User: The target is a bacterial DUF488 domain-containing protein.

Target sequence: MVINTKRWCDPNSPTDGWRILVCRYRPRGLPKKDETWDIWFRQLAPSRELHAKAYGKVTGIPIVWDKYCLQYFKEMNNKNSQNLIAFLAKVIESGENITLLCSSACTDENHCHRQLLKKMIEDKLSEAHRIKDPERFK

Starting nanobody, numbered sequentially like the target: EVQLVESGGGLVQPGGSLRLSCTASGMDSRFYDVGWYRQAPGNQRELAATIMFDGATNYADSVKGRFTISRDKNTVYLQMNSLKPEDTAVYYCHLQLIRRGGPNEEYWGQGTQVTVSS

Co-folded model of the target and the binder:
Amino acid sequence: MVINTKRWCDPNSPTDGWRILVCRYRPRGLPKKDETWDIWFRQLAPSRELHAKAYGKVTGIPIVWDKYCLQYFKEMNNKNSQNLIAFLAKVIESGENITLLCSSACTDENHCHRQLLKKMIEDKLSEAHRIKDPERFK
Amino acid sequence: EVQLVESGGGLVQPGGSLRLSCTASGMDSRFYDVGWYRQAPGNQRELAATIMFDGATNYADSVKGRFTISRDKNTVYLQMNSLKPEDTAVYYCHLQLIRRGGPNEEYWGQGTQVTVSS
Repeated sequence: MVINTKRWCDPNSPTDGWRILVCRYRPRGLPKKDETWDIWFRQLAPSRELHAKAYGKVTGIPIVWDKYCLQYFKEMNNKNSQNLIAFLAKVIESGENITLLCSSACTDENHCHRQLLKKMIEDKLSEAHRIKDPERFK
Repeated sequence: EVQLVESGGGLVQPGGSLRLSCTASGMDSRFYDVGWYRQAPGNQRELAATIMFDGATNYADSVKGRFTISRDKNTVYLQMNSLKPEDTAVYYCHLQLIRRGGPNEEYWGQGTQVTVSS
């Protein structure tokens, strides 16, 4: 059970499992038959405003990563987004893999919402393991 | 292959309650939505309620506040309260399975009759 992250245009792998697009916008000019994702969770993408700030389009200077992270976590703090994150944690817990797919323009994997989303899913898994303490059923 | 087994229909007086159930089997993933559609004589089939794989629900305006859709593993329930004669219809379970690398698949139950009459 693995959570992978890539760009939607990166090569497929047999271990990708469910390929989930988490971009705000659908890739331009891509025929439906050429889509590389199985499902699109737009609710897990940064807002239009946060996306614009990340590329410096609001002030001319890109938002610093720490502030980006705080804003992204704030945006994900709603029922719909949290339900999807919990659902993805259950998919992983059941033994399936997922791959979170971001924009082809995202070339710095360490400063991308896909890593923040991966951590949020992993945090849900850690909470579930704590509740499943085997002392009750050893 | 996906199979849907419906139950819970019947005859009830106005103001009464019924609980429909739909047990689904044969799905190869957790990525599917389940809904209840209904069709009264002479009408087109219309959505009553849906529950998505993430737990989100949606209701037709005509049933809001009276019907509640819920899910327990592979069984989806429709609790129908304060039933009215206009709720009389055949109720169909509908499952939409999201496919990896292909178009989504749709499955329908055989339908269960709900009759609200004094």

Expert: All structures and binding outcomes here are computed predictions, with nothing measured in an assay.

User: Do Phe31→Leu and Phe53→Tyr make the nanobody bind better?

Expert: No, predicted binding is far worse, so the start remains the parent sequence. Phe31 in CDR1 lies against target Trp18, Ile39, Phe87 and Val91, and Phe53 in CDR2 against target Ile39, Phe41 and Phe87. The variant cannot be placed reliably. A smaller side chain or an added hydroxyl could each disturb this hydrophobic patch.

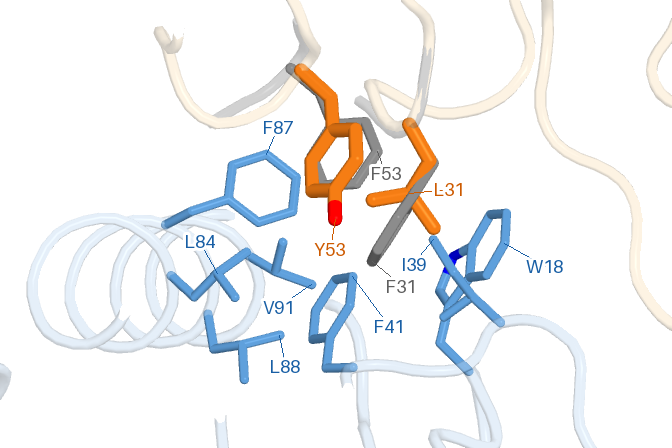
Phe31→Leu and Phe53→Tyr on the parent's pose near target Trp18 and Phe87, with old side chains gray, new ones orange and target residues blue. These views use one predicted model apiece and draw its polar contacts as dashes; the text counts only contacts that most of the models share.

User: Should I prioritize Phe31→Gln, Asp54→Ile, Arg99→Thr and Gly101→Thr?

Expert: No, predicted binding falls, and no dependable pose emerges. In the parent, CDR2's Asp54 rests on target Leu84, while in CDR3 Gly101 grazes target Asp38 and Arg99 has no stable contact. Polar glutamine may suit Phe31's greasy site poorly, but the four effects cannot be separated.

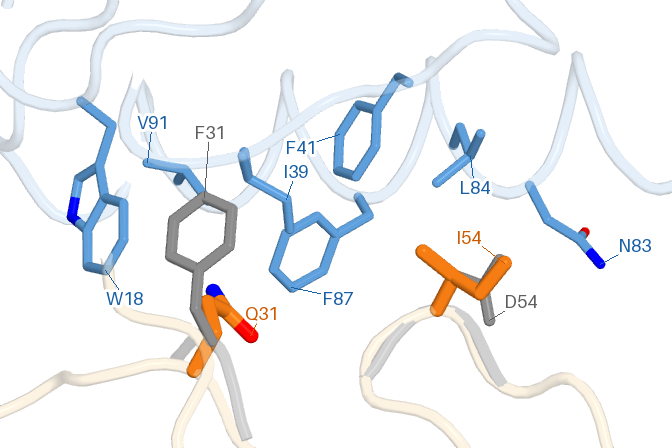
Phe31→Gln and Asp54→Ile on the parent's pose, near target Trp18, Leu84 and Phe87.

User: Would switching to Phe31→Ile alone improve our hit?

Expert: No, it is a large predicted setback, with no clear binding mode. Isoleucine is still hydrophobic, which suggests that the site between target Trp18 and Phe87 also needs the size and flat shape of the ring.

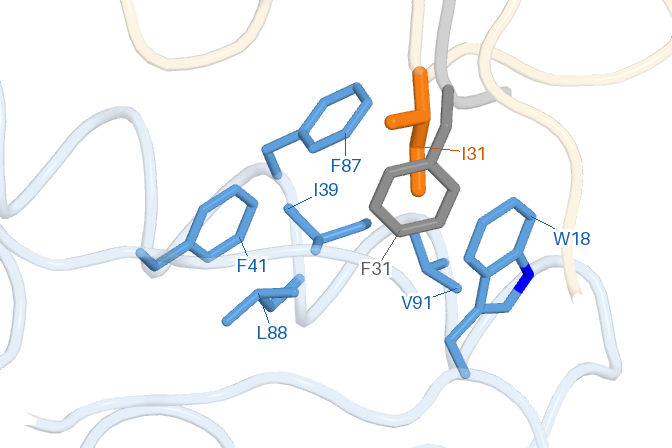
Phe31→Ile near target Trp18, Ile39 and Phe87.

User: Following Ser29→Gly, how does the binder compare with the parent sequence?

Expert: It is predicted to bind far worse. Ser29 in CDR1 leans on target Trp18, and the variant has no trustworthy pose. Glycine removes that side chain and may loosen the loop carrying Phe31.

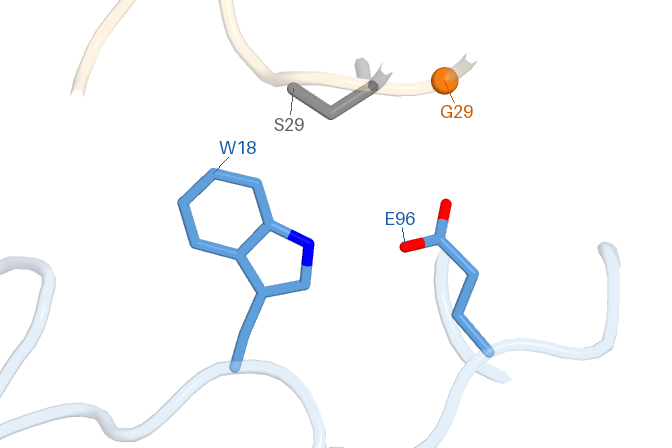
Ser29→Gly on the parent's pose, near target Trp18 and Glu96.

User: Does Arg30→Leu do anything to binding?

Expert: Yes, it greatly strengthens predicted binding, and this becomes the parent sequence. Arg30 in CDR1 contacts target Phe87 and Val91; leucine keeps both and adds target Lys90. It probably suits these nonpolar surfaces, including the lysine's hydrocarbon stem, while removing a positive charge near that lysine.

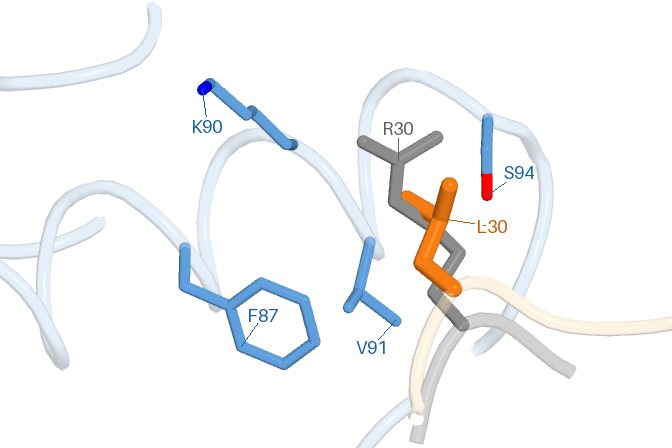
Arg30→Leu beside target Phe87, Lys90 and Val91.

User: Do Phe53→Leu, Ala56→Ser and Gly102→Gln make it bind better?

Expert: Yes, predicted binding goes up, and all three carry forward. Leu53 keeps target Phe41 and Phe87 but gives up Ile39. Ser56 in CDR2 newly brushes target Asn80, while position 102 in CDR3 still lacks a steady partner.

Binder Ile98 loses target Trp18, but binder Asp54 gains contact with target Asn80, a hydrogen bond to Gln43 and a backbone hydrogen bond to Asn83. CDR2 may be seated better, though no single mutation can be credited.

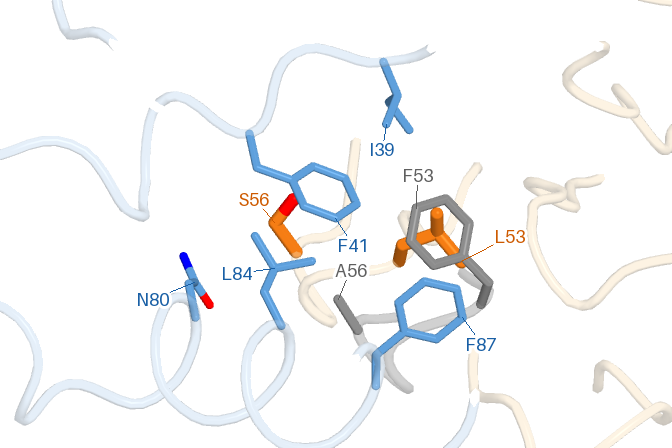
Phe53→Leu and Ala56→Ser near target Phe41, Asn80 and Phe87.

User: Should I prioritize Leu30→Gln with Ser56→Arg?

Expert: No, predicted binding falls sharply. Gln30 retains target Phe87 but loses Lys90 and Val91. Arg56 brings a positive charge near target Arg42, and binder Asp54 trades its newly gained contacts for target Phe41. Lost packing and charge repulsion could both contribute.

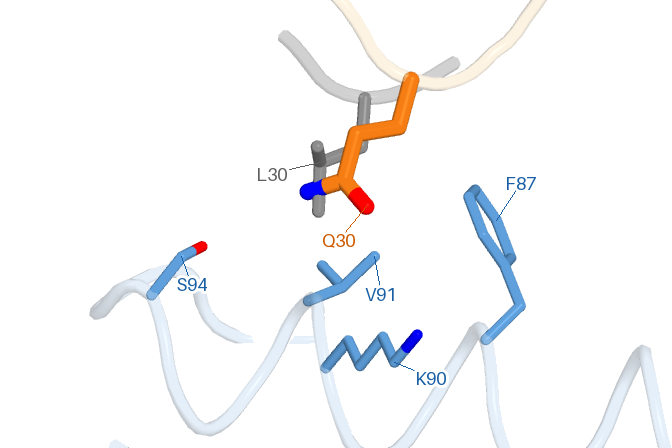
Leu30→Gln near target Phe87, Lys90 and Val91.

User: Would adopting Asn58→Lys and Pro103→Arg improve our hit?

Expert: Yes, it is a predicted improvement, and both stay. Neither position 58 in CDR2 nor 103 in CDR3 steadily touches the target, before or after. However, binder Gln102 now hydrogen-bonds to target Lys32, Glu35 and the Trp37 backbone. Replacing the rigid proline may free its neighbor to reach them, although this trial does not isolate that mutation.

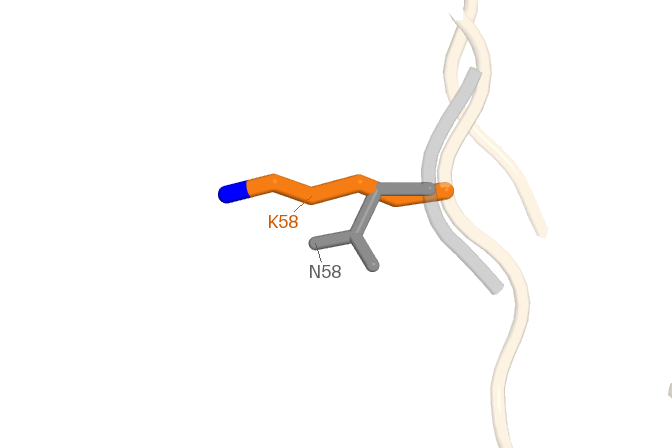
Asn58→Lys, with no target residue close enough to draw.

User: How does the binder compare after Phe31→Val and Arg100→Gly?

Expert: Its predicted binding is far worse, and its placement is uncertain. Valine shrinks the hydrophobic side chain at 31. Glycine removes a CDR3 side chain that lies against target Gly17, Trp18 and Asp38 and hydrogen-bonds to the Gly17 backbone. Either loss could matter.

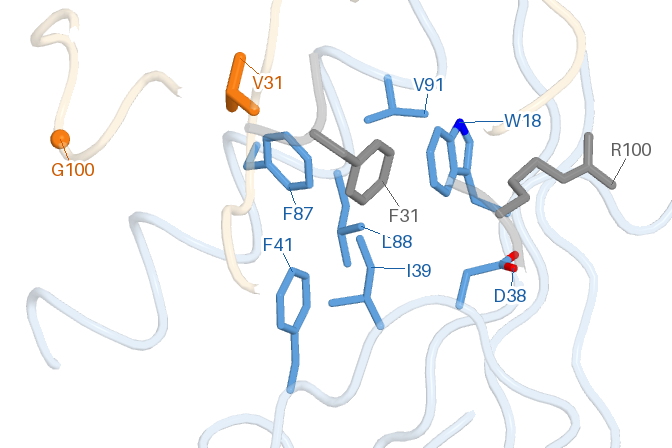
Phe31→Val and Arg100→Gly near target Trp18, Asp38 and Phe87.

User: Does Val34→Met affect binding at all?

Expert: Yes, it weakens predicted binding. Neither residue at this CDR1 position has a stable target contact, yet binder Asp54 loses its links to target Gln43, Asn80 and Asn83. The longer methionine may alter the nanobody's internal packing and shift CDR2.

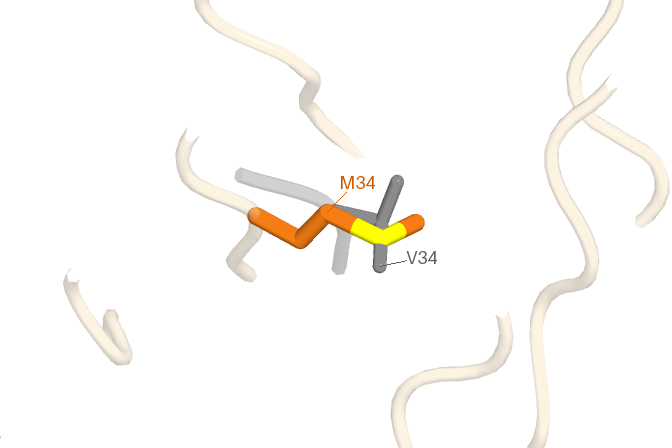
Val34→Met, with no target residue near enough to show.

User: Do Phe31→Asp and Leu53→Tyr give better binding?

Expert: No, predicted binding drops steeply, leaving no reliable pose. Aspartate's charge would probably be costly to bury in Phe31's hydrophobic site. Tyrosine also adds bulk and a hydroxyl where Leu53 meets target Phe41 and Phe87, but its own effect is unresolved.

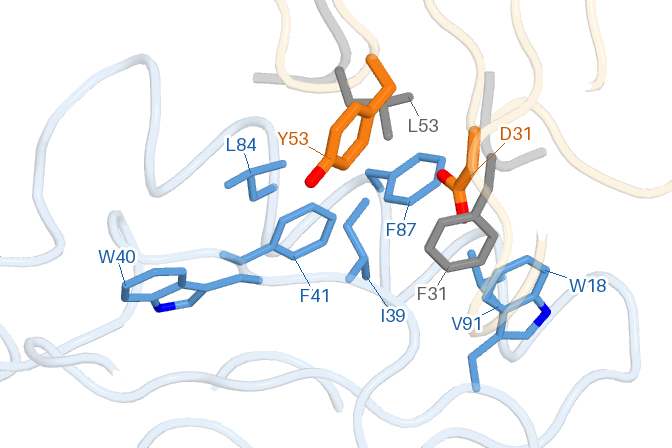
Phe31→Asp and Leu53→Tyr on the parent's pose, near target Trp18, Phe41 and Phe87.

User: Should I prioritize Met52→Ala, Gln96→Leu, Arg100→Lys and Asn104→Tyr?

Expert: Yes, predicted binding rises, and all four join the parent sequence. Lys100 stays against target Trp18 and Asp38, preserving a positive charge beside that acid, but loses arginine's contacts with target Gly17. Position 52 in CDR2 and positions 96 and 104 in CDR3 have no lasting target contact in either design. The contacts do not explain the gain.

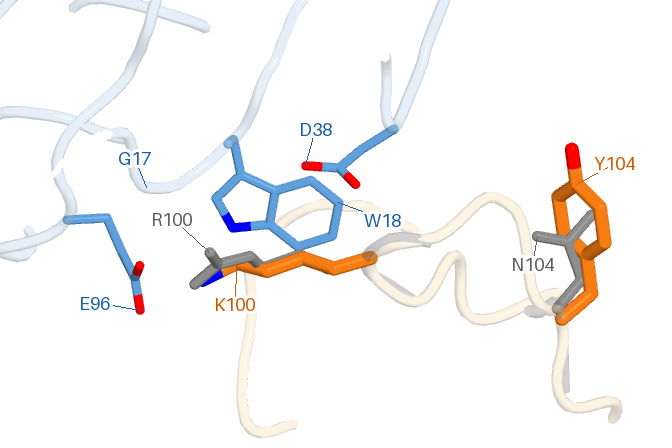
Arg100→Lys and Asn104→Tyr, shown with target Gly17, Trp18 and Asp38.

User: Would Leu30→Tyr, Gly55→Thr and Gly101→Asn improve on that parent?

Expert: No, they are a large predicted setback. Tyr30 only skims target Phe87, where leucine engages Phe87, Lys90 and Val91. Position 55 in CDR2 shifts its faint contact from target Asn83 to Asn80, and Asn101 keeps glycine's backbone hydrogen bond to target Asp38. A poor fit for the bulky tyrosine is plausible but not isolated.

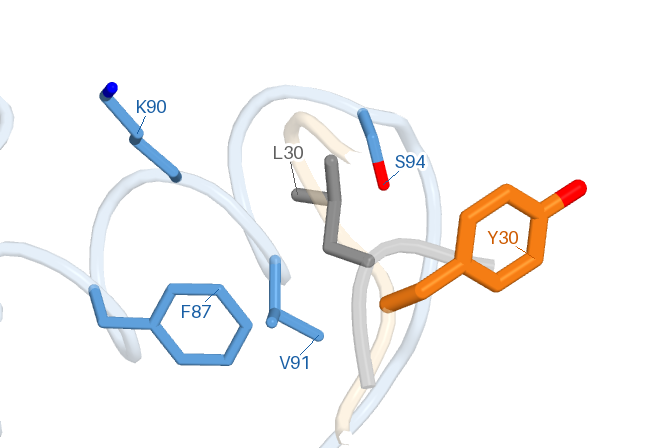
Leu30→Tyr near target Phe87, Lys90 and Val91.

User: Following Phe31→His, how does the binder compare?

Expert: It is expected to bind far worse. Histidine keeps target Trp18 and Phe87 but loses Ile39 and Val91, and binder Leu30 loses target Lys90. A flat ring alone seems insufficient when it is smaller and more polar.

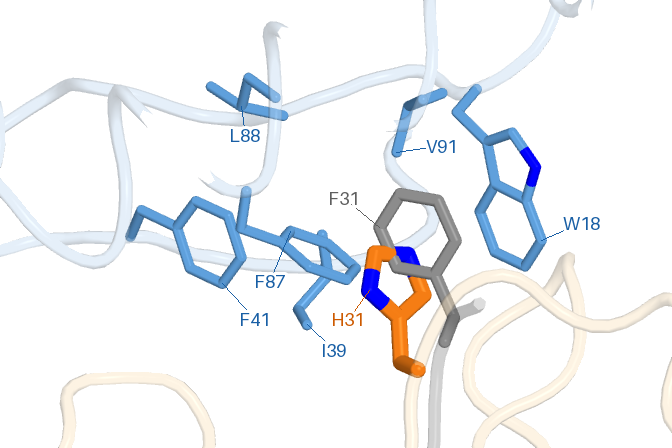
Phe31→His among target Trp18, Ile39, Phe87 and Val91.

User: Does Phe31→Ser change binding?

Expert: Yes, it greatly weakens predicted binding, and no convincing pose remains. Small, polar serine presumably cannot cover the four hydrophobic target residues that phenylalanine spans.

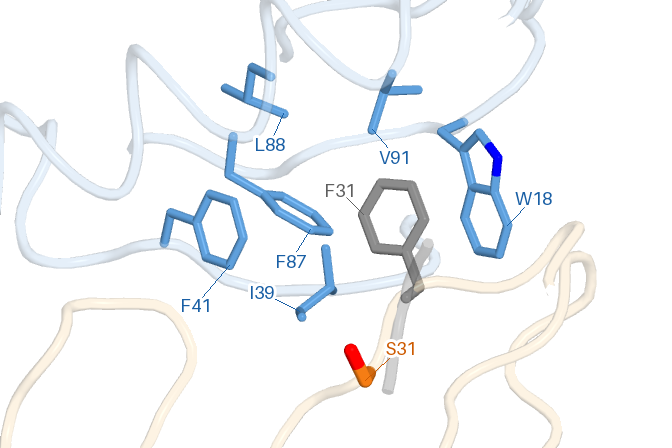
Phe31→Ser near target Trp18, Ile39 and Phe87.

User: Do Ser29→Tyr, Leu30→Ile, Ser56→Asn and Ile98→Val make it bind better?

Expert: No, predicted binding is far worse. Positions 29 and 56 still only graze target Trp18 and Asn80, respectively. Ile30 keeps target Phe87 but exchanges Lys90 and Val91 for Trp18. In CDR3, Ile98's packing against target Ile39 gives way to light touches on Trp18, Asp38 and Ile39.

Binder Tyr32 picks up target Ile39, binder Asp28 nears the like-charged target Glu96, and the unchanged Phe31 loses target Trp18, Ile39 and Phe87. Together, the mutations appear to pull CDR1 out of register.

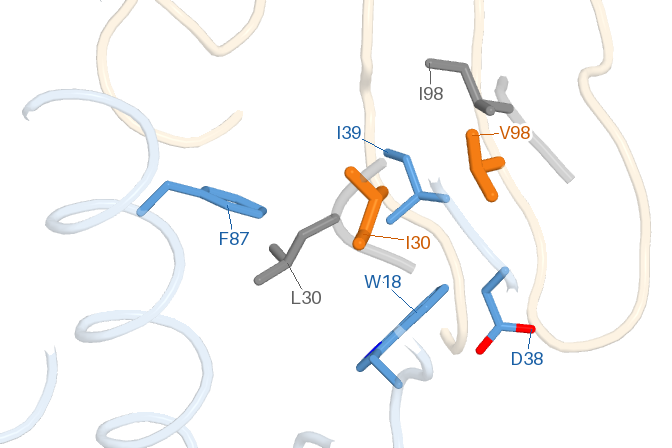
Leu30→Ile and Ile98→Val near target Trp18, Ile39 and Phe87, with the parent laid onto the variant's pose.

User: Which design is best overall?

Expert: The one combining Arg30→Leu, Met52→Ala, Phe53→Leu, Ala56→Ser, Asn58→Lys, Gln96→Leu, Arg100→Lys, Gly102→Gln, Pro103→Arg and Asn104→Tyr. It has a confidently modelled interface and is predicted to bind far better than the start.

Its sequence: EVQLVESGGGLVQPGGSLRLSCTASGMDSLFYDVGWYRQAPGNQRELAATIALDGSTKYADSVKGRFTISRDKNTVYLQMNSLKPEDTAVYYCHLLLIRKGQRYEEYWGQGTQVTVSS

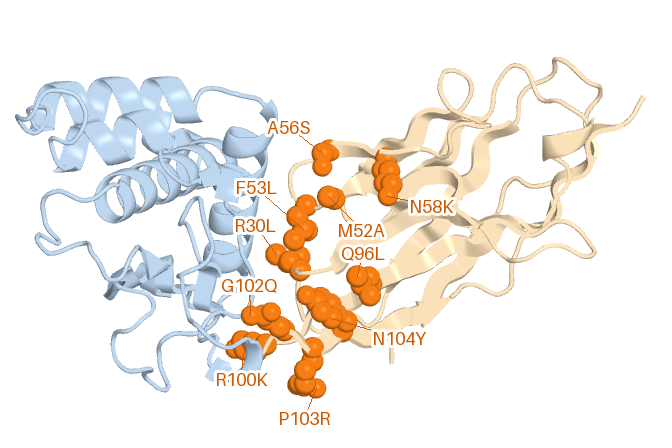
The whole final complex, with the target pale blue, the binder pale orange and side chains that differ from the start as orange spheres.

User: What does this target want from a binder?

Expert: The predictions favor close-fitting hydrophobic side chains on target Trp18, Ile39, Phe41, Phe87 and Val91. On the binder, that means phenylalanine at 31 and leucine at 30, both supported by single mutations, accompanied by Leu53 and Ile98.

Around that core they favor polar partners, though the evidence comes from combined mutations: Asp54 for target Gln43 and Asn83, a positive residue at 100 and the backbone of 101 for target Asp38, and Gln102 for target Lys32, Glu35 and Trp37.

They disfavor every tested replacement of Phe31, glycine at 29 and methionine at 34. Less certainly, because other mutations accompany them, they also argue against glutamine, tyrosine or isoleucine at 30, and arginine at 56 beside target Arg42.